Engineer: The target is a DUF5072 family protein from Bacillales, and the binder is a 65-residue minibinder.
Target sequence: MYQRLNPTVIRAAVINRIKEYTGQNCYDKVPQNASIPFYAIPTVLQKANDSKTMARDTFEILIHAFADGSSSINIDSMTTALYEALSDYIELDDYEVTLQQFDGVNQILEQEDGSDMAVVSLRITVLYGFKMKI
Starting binder sequence: SKPLWMILYMYGQQVQEVLQNGSDEEKREMKKKLLEFKENFFKENSDEKKKKFVSTYVSALIRAL

In silico complex, binder last:
Amino acid sequence: MYQRLNPTVIRAAVINRIKEYTGQNCYDKVPQNASIPFYAIPTVLQKANDSKTMARDTFEILIHAFADGSSSINIDSMTTALYEALSDYIELDDYEVTLQQFDGVNQILEQEDGSDMAVVSLRITVLYGFKMKI
Amino acid sequence: SKPLWMILYMYGQQVQEVLQNGSDEEKREMKKKLLEFKENFFKENSDEKKKKFVSTYVSALIRAL
Repeated sequence: MYQRLNPTVIRAAVINRIKEYTGQNCYDKVPQNASIPFYAIPTVLQKANDSKTMARDTFEILIHAFADGSSSINIDSMTTALYEALSDYIELDDYEVTLQQFDGVNQILEQEDGSDMAVVSLRITVLYGFKMKI
Repeated sequence: SKPLWMILYMYGQQVQEVLQNGSDEEKREMKKKLLEFKENFFKENSDEKKKKFVSTYVSALIRAL
């Protein structure tokens, strides 16, 4: 018997990895007075991805980056840092990550206040185990 | 009034809630809501970069539903 991973747990793990490797703030809920640069992960999309023999979920984690828009280097360095920080698989107690990869087009939104935002999608597959009977 | 990034942020959170606690009907309604948002945004905005950003973001949310 397996318990499916709570998206709050995987979000916290990704937030902590980003903060540890980049030194930047990373929020699940952006504070009213957040100072750029920062990351935010407001959205984790959990979908069952079972096969006939395996119980597993896919998590799509939408990582937002906010940077000063005076130069494209600022937002680009933040997304490059994400690729570096998340190159190694996330480690979760009692859960097995079997796939971790970036799978989105890195689009930049130029914002009205002169900042830039990027959204990078991280896909993580977690295997819970093999099904007992079909 | 709300900046575009906040609007998209809000939709992402709504989709997450529907995936966790929603019925099949609520998922279909969320898809309709997202498509209506995108259609209205395209109708009211001419900035092709913003339209592409919105389209990409909305597609990611719909794909999960």

Analyst: The structures, and every effect on binding discussed here, are a prediction model's presumably reasonable guesses; none of it is measured.

Engineer: The first mutant has two substitutions in the binder's helix 3: lysine 49 to tyrosine and alanine 64 to leucine. What do the old residues do?

Analyst: Lys49 forms a salt bridge with the target's Glu110, and the small Ala64 sits against the target's Leu45. With both changed, predicted affinity is much lower, and the starting design remains the best design so far. The model finds no reliable placement for this mutant, so its contacts can't explain the drop. Losing the charge pairing may contribute.

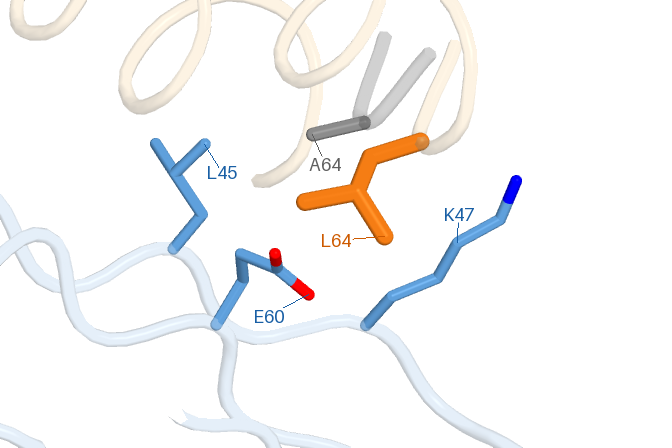
Close-up of alanine 64 to leucine (old side chain gray, new one orange), with the target's Leu45, Lys47 and Glu60 in blue. The close-ups each come from a single predicted structure, whose polar contacts are dashed; some don't hold up in repeat predictions, and the text doesn't count them.

Engineer: Next, three more in helix 3: phenylalanine 53 to tryptophan, alanine 60 to isoleucine and arginine 63 to tryptophan.

Analyst: Phe53 lies against a patch made by the target's Gln107, Ile108, Leu109, Met117 and Val119. Ala60 and Arg63 have only marginal contact, near Leu45 and Lys47. Predicted affinity decreases, so none of the three is kept. Trp53 does gain a side-chain hydrogen bond to the backbone of Gln107, but it loses Ile108. Ile60 reaches Leu62, and Trp63 covers Lys47, Thr58 and Glu60. Elsewhere, the binder's Tyr9 and Gln13 lose contacts. Perhaps the added bulk costs more than it brings, though the three changes can't be separated.

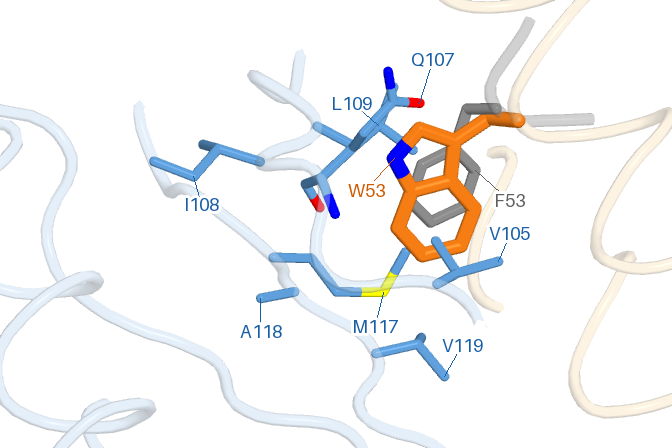
Close-up of phenylalanine 53 to tryptophan, with the target's Val105, Gln107, Ile108, Leu109, Met117, Ala118 and Val119.

Engineer: Now tyrosine 9 to isoleucine and leucine 19 to serine in helix 1, with phenylalanine 53 to methionine in helix 3.

Analyst: Tyr9 hydrogen-bonds to the backbone of the target's Asp28 and Val30 and also touches Pro42. Leu19 rests on Leu45, and Phe53 still covers its five-residue patch. Predicted affinity is higher, and all three substitutions carry forward. That is not obvious from the contacts: Ile9 touches Pro42 and His64 but has no hydrogen bonds, Ser19 has almost nothing, and Met53 keeps only Gln107 and Val119. The binder's Lys50 and Tyr57 pick up Leu109 and Leu62, which may help compensate.

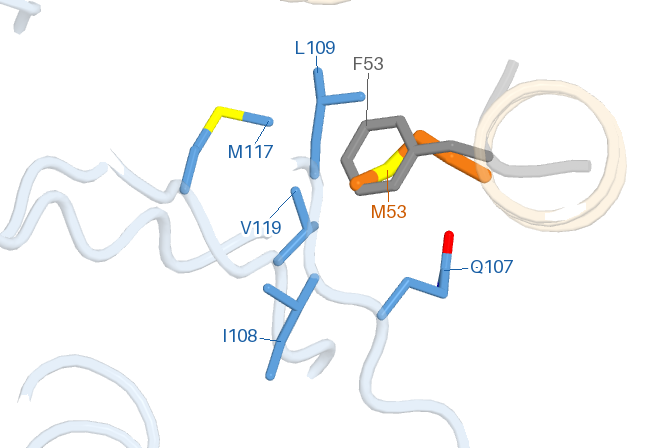
Close-up of phenylalanine 53 to methionine, with the target's Gln107, Ile108, Leu109, Met117 and Val119.

Engineer: From there, lysine 50 to isoleucine and arginine 63 to serine, both in helix 3?

Analyst: Lys50 lies along Leu109. Arg63 now forms salt bridges with the target's Glu60 and Asp103, although the like-charged Arg123 is close by. This mutant's predicted affinity is much lower, and the best design so far is unchanged. Ile50 keeps Leu109, while Ser63 keeps only a hydrogen bond from its own backbone to Lys47. Serine has no charge to pair with the two acids, a likely part of the loss. The Lys49 salt bridge disappears too.

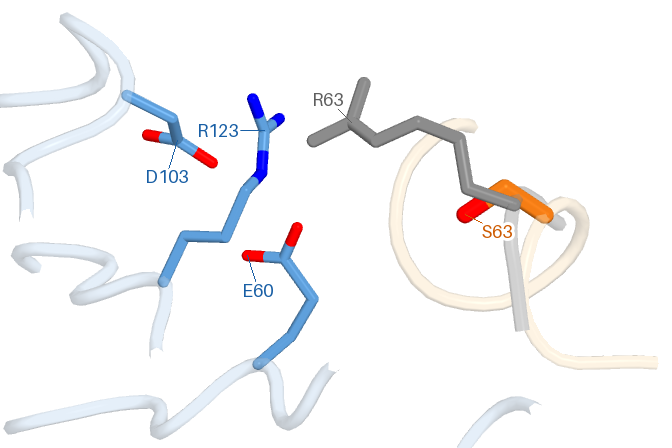
Close-up of arginine 63 to serine, with the target's Glu60, Asp103 and Arg123.

Engineer: What about glutamine 16 to tryptophan, methionine 53 to glutamine, arginine 63 to histidine and leucine 65 to glutamine?

Analyst: Gln16, in helix 1, hydrogen-bonds to the target's Arg11 and to the backbone of Val44. Met53 touches Gln107 and Val119, Arg63 has its two salt bridges, and Leu65, in the end loop, does little. Predicted affinity falls a long way, and nothing is kept. The binder settles in a shifted position: Trp16 spreads over Pro7, Thr8, Arg11, Thr43 and Val44, while His63 and Gln65 hold nothing steadily. Trp16's bulk may drive the shift, but four changes arrive together.

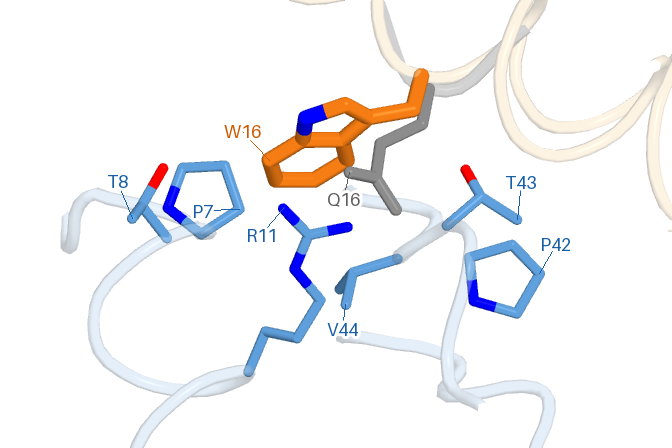
Close-up of glutamine 16 to tryptophan, the old binder laid onto the new pose, with the target's Pro7, Thr8, Arg11, Pro42, Thr43 and Val44.

Engineer: Then two in helix 1: glutamine 16 to glutamate and serine 19 to leucine.

Analyst: Gln16 has the hydrogen bonds just described, and Ser19 scarcely meets Gln46. Predicted affinity increases, and both substitutions join the best design so far. Glu16 keeps its bond to the backbone of Val44 and now forms a salt bridge with Arg11; Leu19 is back against Leu45. Opposite charges at one site and a greasy contact at the other are plausible reasons, with the credit shared.

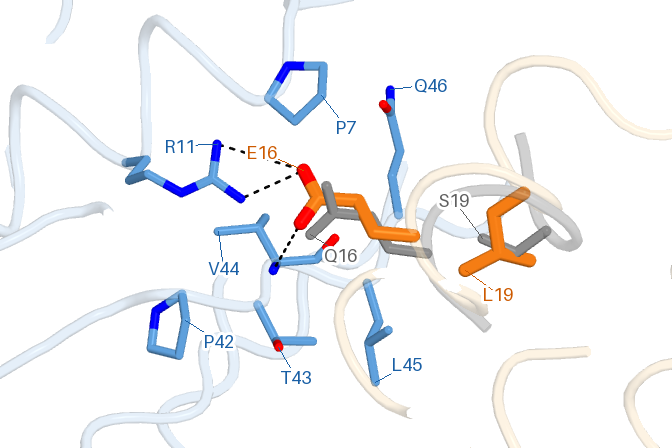
Close-up of glutamine 16 to glutamate and serine 19 to leucine, with the target's Pro7, Arg11, Pro42, Thr43, Val44, Leu45 and Gln46.

Engineer: Does leucine 19 to phenylalanine, with lysine 49 to threonine and methionine 53 to arginine, change that?

Analyst: Leu19 touches Leu45, Lys49 pairs with Glu110, and Met53 meets Gln107, Met117 and Val119. The mutant's predicted affinity is much lower, so all three are dropped. Phe19 does spread onto Leu45, Gln46 and Lys47, but Thr49 finds no steady partner, and Arg53 trades Met117 and Val119 for Ile108 and Leu109. The whole binder shifts. A charged side chain probably suits the greasy patch at position 53 poorly.

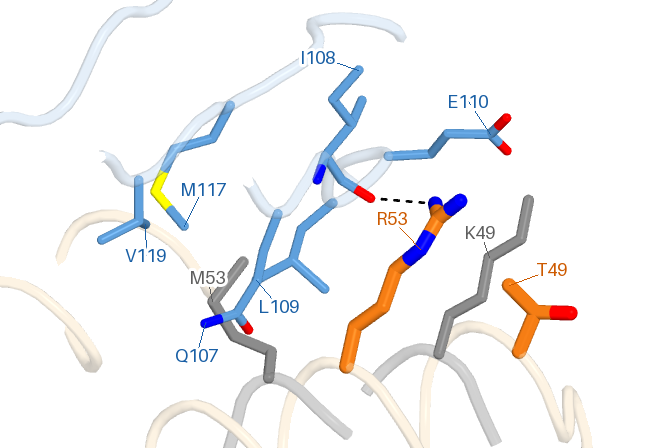
Close-up of methionine 53 to arginine and lysine 49 to threonine, with the target's Gln107, Ile108, Leu109, Glu110, Met117 and Val119.

Engineer: Next come glycine 12 to aspartate, glutamine 13 to valine and glutamate 16 to glycine in helix 1, plus leucine 65 to tryptophan in the end loop.

Analyst: Gly12 and Gln13 have slight contact around Thr43, Glu16 holds Arg11 and the backbone of Val44, and Leu65 is close to Lys47. Predicted affinity drops sharply, and the best design so far stands. The model can't place this mutant with confidence, so there are no contacts to read. Glycine has no side chain to replace Glu16's salt bridge, which may be one cause.

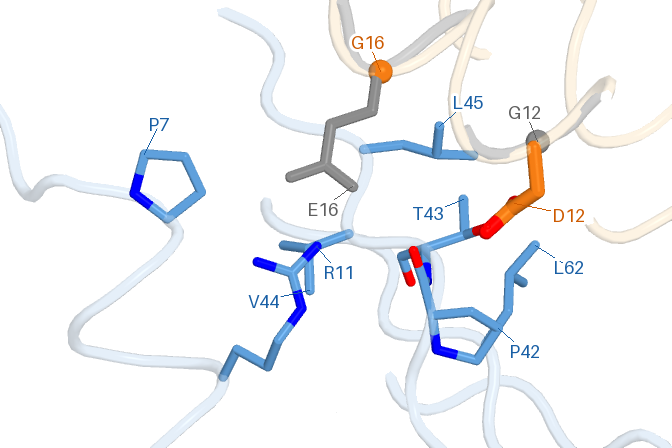
Close-up of glutamate 16 to glycine and glycine 12 to aspartate, the mutant laid onto the earlier pose, with the target's Pro7, Arg11, Pro42, Thr43, Val44, Leu45 and Leu62.

Engineer: And leucine 4 to isoleucine, glutamate 16 to histidine, lysine 50 to glutamine and methionine 53 to phenylalanine?

Analyst: Leu4, in helix 1, grazes Leu109. Glu16 has its salt bridge to Arg11, Lys50 has one to Glu112, and Met53 covers Gln107, Met117 and Val119. Predicted affinity is essentially unchanged, so the substitutions are not adopted. His16 and Gln50 lose those salt bridges, while Phe53 regains Ile108 and Leu109 and Ile4 sits more firmly on Leu109. Gains and losses may simply offset each other.

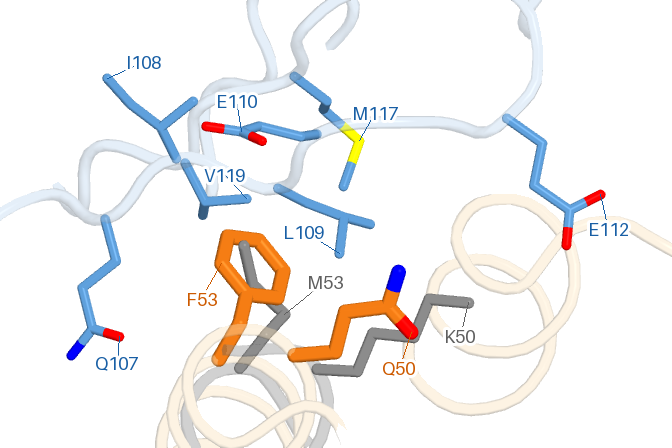
Close-up of methionine 53 to phenylalanine and lysine 50 to glutamine, with the target's Gln107, Ile108, Leu109, Glu110, Glu112, Met117 and Val119.

Engineer: Two polar choices in helix 1, then: leucine 4 to glutamine and glutamine 13 to serine.

Analyst: Leu4 is near Leu109, and Gln13 near Pro42 and Thr43, both lightly. Even so, predicted affinity is much lower, and neither is kept. The new residues touch their surroundings as lightly as the old ones. The visible losses lie elsewhere: the binder's Gln20 loses its hydrogen bond to Gln46, Lys49 its salt bridge, and Met53 its contact with Met117. The contacts don't show why these two changes would cause that.

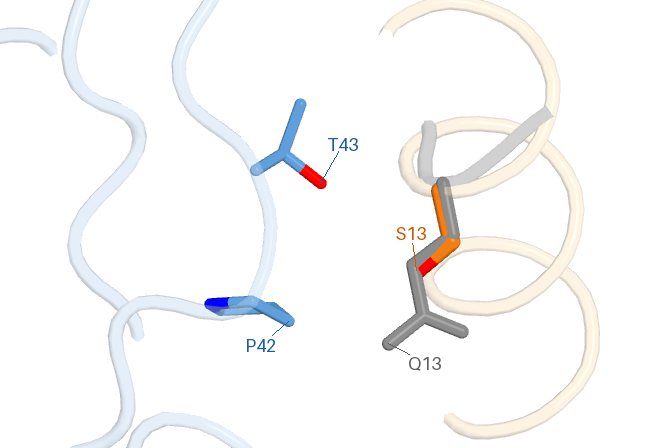
Close-up of glutamine 13 to serine, with the target's Pro42 and Thr43.

Engineer: Try leucine 4 to isoleucine again, with isoleucine 9 to phenylalanine and glutamine 20 to valine, all in helix 1.

Analyst: Ile9 touches Pro42 and His64; Gln20 touches Pro7 and hydrogen-bonds to Gln46. Predicted affinity stays about the same, and the best design so far is retained. Phe9 reaches further, adding Ala40 and Phe66, but Val20 keeps only Pro7, and Trp5 loses Gln111. The extra aromatic contact may be paid for by the lost hydrogen bond.

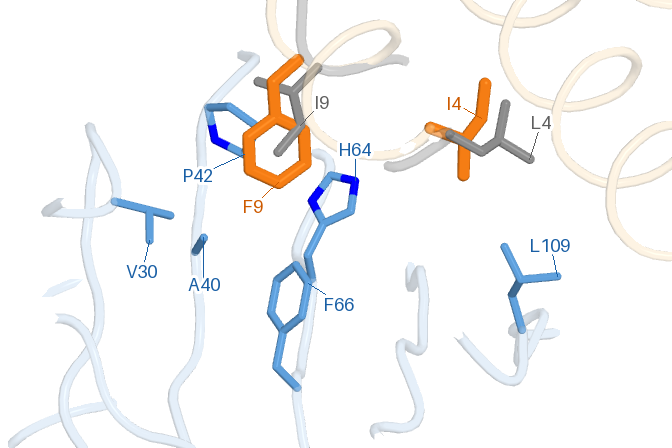
Close-up of isoleucine 9 to phenylalanine and leucine 4 to isoleucine, with the target's Val30, Ala40, Pro42, His64, Phe66 and Leu109.

Engineer: Now isoleucine 9 to threonine and glutamine 13 to valine in helix 1, with methionine 53 to phenylalanine and threonine 56 to aspartate in helix 3.

Analyst: Ile9 rests on Pro42 and His64, Gln13 is only near Pro42, Met53 covers three residues of its patch, and Thr56 touches Gln107. Predicted affinity is higher, and all four carry forward. Thr9 keeps both of its contacts, Val13 now sits against Pro42, Phe53 again covers all five patch residues, and Asp56 adds a hydrogen bond to Gln107. Better greasy contact at 13 and 53 is a fair guess at the reason, but no single change can be credited.

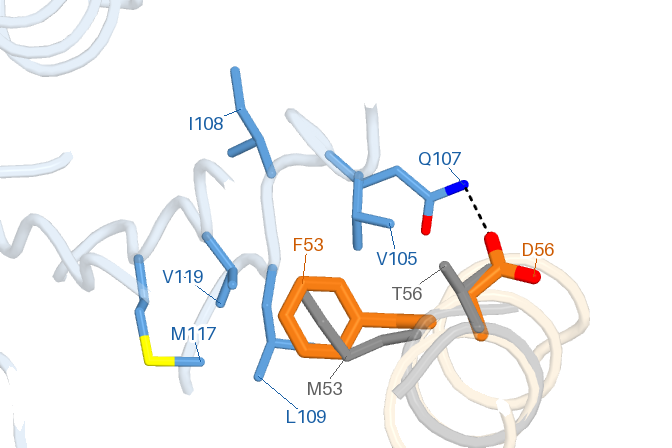
Close-up of methionine 53 to phenylalanine and threonine 56 to aspartate, with the target's Val105, Gln107, Ile108, Leu109, Met117 and Val119.

Engineer: Next, valine 13 to methionine, leucine 19 to methionine, lysine 52 to glutamine and tyrosine 57 to phenylalanine.

Analyst: Val13 meets Pro42, Leu19 meets Leu45, and Lys52 is close to Gln107. Tyr57, in helix 3, hydrogen-bonds to His64 and also touches Val119. The prediction is a much lower affinity, and the best design so far holds. No trustworthy pose emerges. Phenylalanine lacks the hydroxyl needed for Tyr57's hydrogen bond, one possible factor among four.

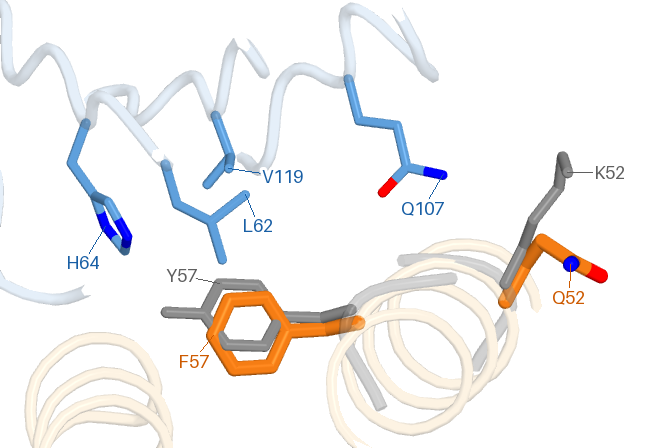
Close-up of tyrosine 57 to phenylalanine and lysine 52 to glutamine, with the target's Leu62, His64, Gln107 and Val119.

Engineer: What about valine 13 to isoleucine with alanine 60 to glutamate?

Analyst: Val13 is on Pro42, and the binder's Ala60 is just within reach of Leu45. Predicted affinity decreases greatly, and neither change is kept. Ile13 has looser contact than valine. The binder's Glu60 touches Leu62 and hydrogen-bonds to Ser121, but it also lies near the target's own Glu60 and Asp103. Repulsion between like charges is a likely contributor.

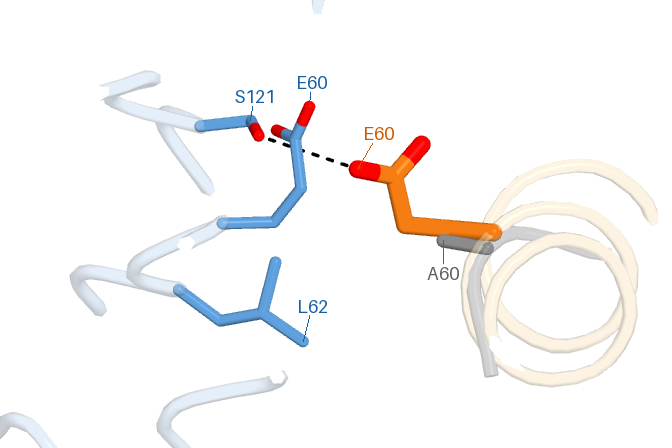
Close-up of the binder's alanine 60 to glutamate, with the target's Glu60, Leu62 and Ser121.

Engineer: Then glycine 12 to glutamate, leucine 19 to lysine and tyrosine 57 to histidine.

Analyst: Gly12 skims Thr43, Leu19 covers Leu45, and Tyr57 has His64 and Val119. Predicted affinity is again much lower, so the three are discarded. The pose is unreliable and offers no contacts as evidence. Placing a charged lysine where leucine met leucine is one plausible problem.

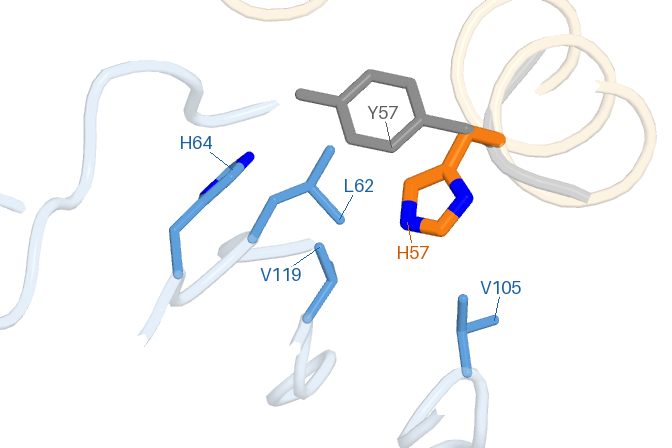
Close-up of tyrosine 57 to histidine, the mutant laid onto the earlier pose, with the target's Leu62, His64, Val105 and Val119.

Engineer: Leucine 4 to isoleucine, valine 13 to alanine and phenylalanine 53 to methionine?

Analyst: Leu4 now sits on Leu109, Val13 on Pro42, and Phe53 on its full patch. Predicted affinity is lower, and the best design so far stays as it is. Ile4 and Ala13 make weaker contact, and Met53 loses Ile108. The smaller alanine probably leaves Pro42 less covered, though the binder's Trp5, Thr9 and Val15 lose contacts as well.

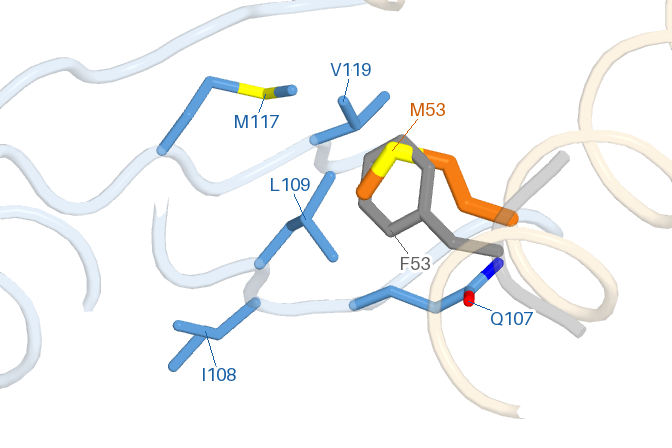
Close-up of phenylalanine 53 to methionine, with the target's Gln107, Ile108, Leu109, Met117 and Val119.

Engineer: And tryptophan 5 to valine, glycine 12 to threonine and lysine 50 to threonine?

Analyst: Trp5, in helix 1, spans Val30, Phe66, Gln111 and Met117. Gly12 is near Thr43, and Lys50 is near Leu109, Glu110 and Glu112. Predicted affinity is far lower, and none of these is adopted. The model has no dependable pose here. Valine is much smaller than tryptophan and probably can't cover the same surface.

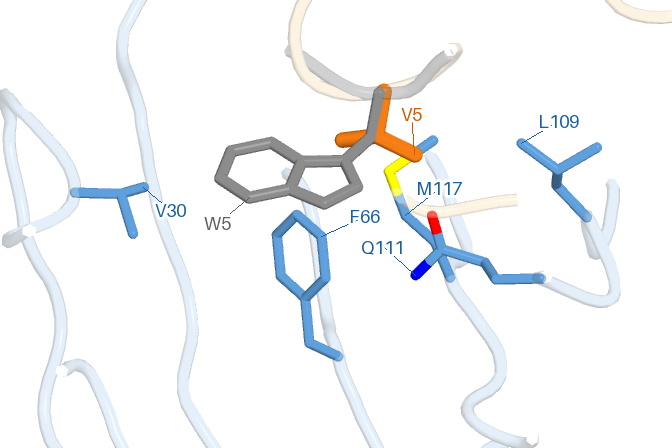
Close-up of tryptophan 5 to valine, the mutant laid onto the earlier pose, with the target's Val30, Phe66, Leu109, Gln111 and Met117.

Engineer: Which design is the overall best, and how does it differ from the start?

Analyst: It is the mutant that brought in Thr9, Val13, Phe53 and Asp56. Against the start, it has threonine for tyrosine 9, valine for glutamine 13, glutamate for glutamine 16 and aspartate for threonine 56; positions 19 and 53 are back to leucine and phenylalanine. Its predicted affinity is much higher than the starting design's.
Final binder sequence: SKPLWMILTMYGVQVEEVLQNGSDEEKREMKKKLLEFKENFFKENSDEKKKKFVSDYVSALIRAL

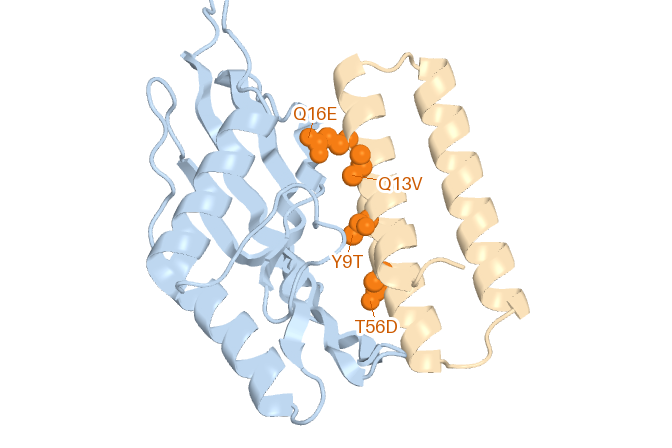
The whole final complex, with the target in pale blue, the binder in pale orange and the side chains that differ from the start as orange spheres.

Engineer: So what does this target want from a binder?

Analyst: The predictions favor greasy side chains over its greasy patches. Position 53 does best with phenylalanine or methionine; the mutants with glutamine, arginine or tryptophan there all lose. Leucine 19 suits Leu45, although serine was tolerated once, and tryptophan 5 and leucine 4 are best kept, with isoleucine 4 roughly neutral in two of three mutants. Valine 13 fits Pro42 in the best design, while mutants with alanine, isoleucine or methionine in its place fare worse.

Polar groups pay where they have a partner: glutamate 16 with Arg11, aspartate 56 with Gln107, and tyrosine 57 with His64. Position 9 is more forgiving. Keeping arginine 63, and a small, uncharged alanine 60, also looks wise. The predictions advise against side chains on glycine 12, bulk at alanine 64 and replacing lysine 49. Most of these substitutions were tested in company, so each lesson is a lead rather than a proven rule.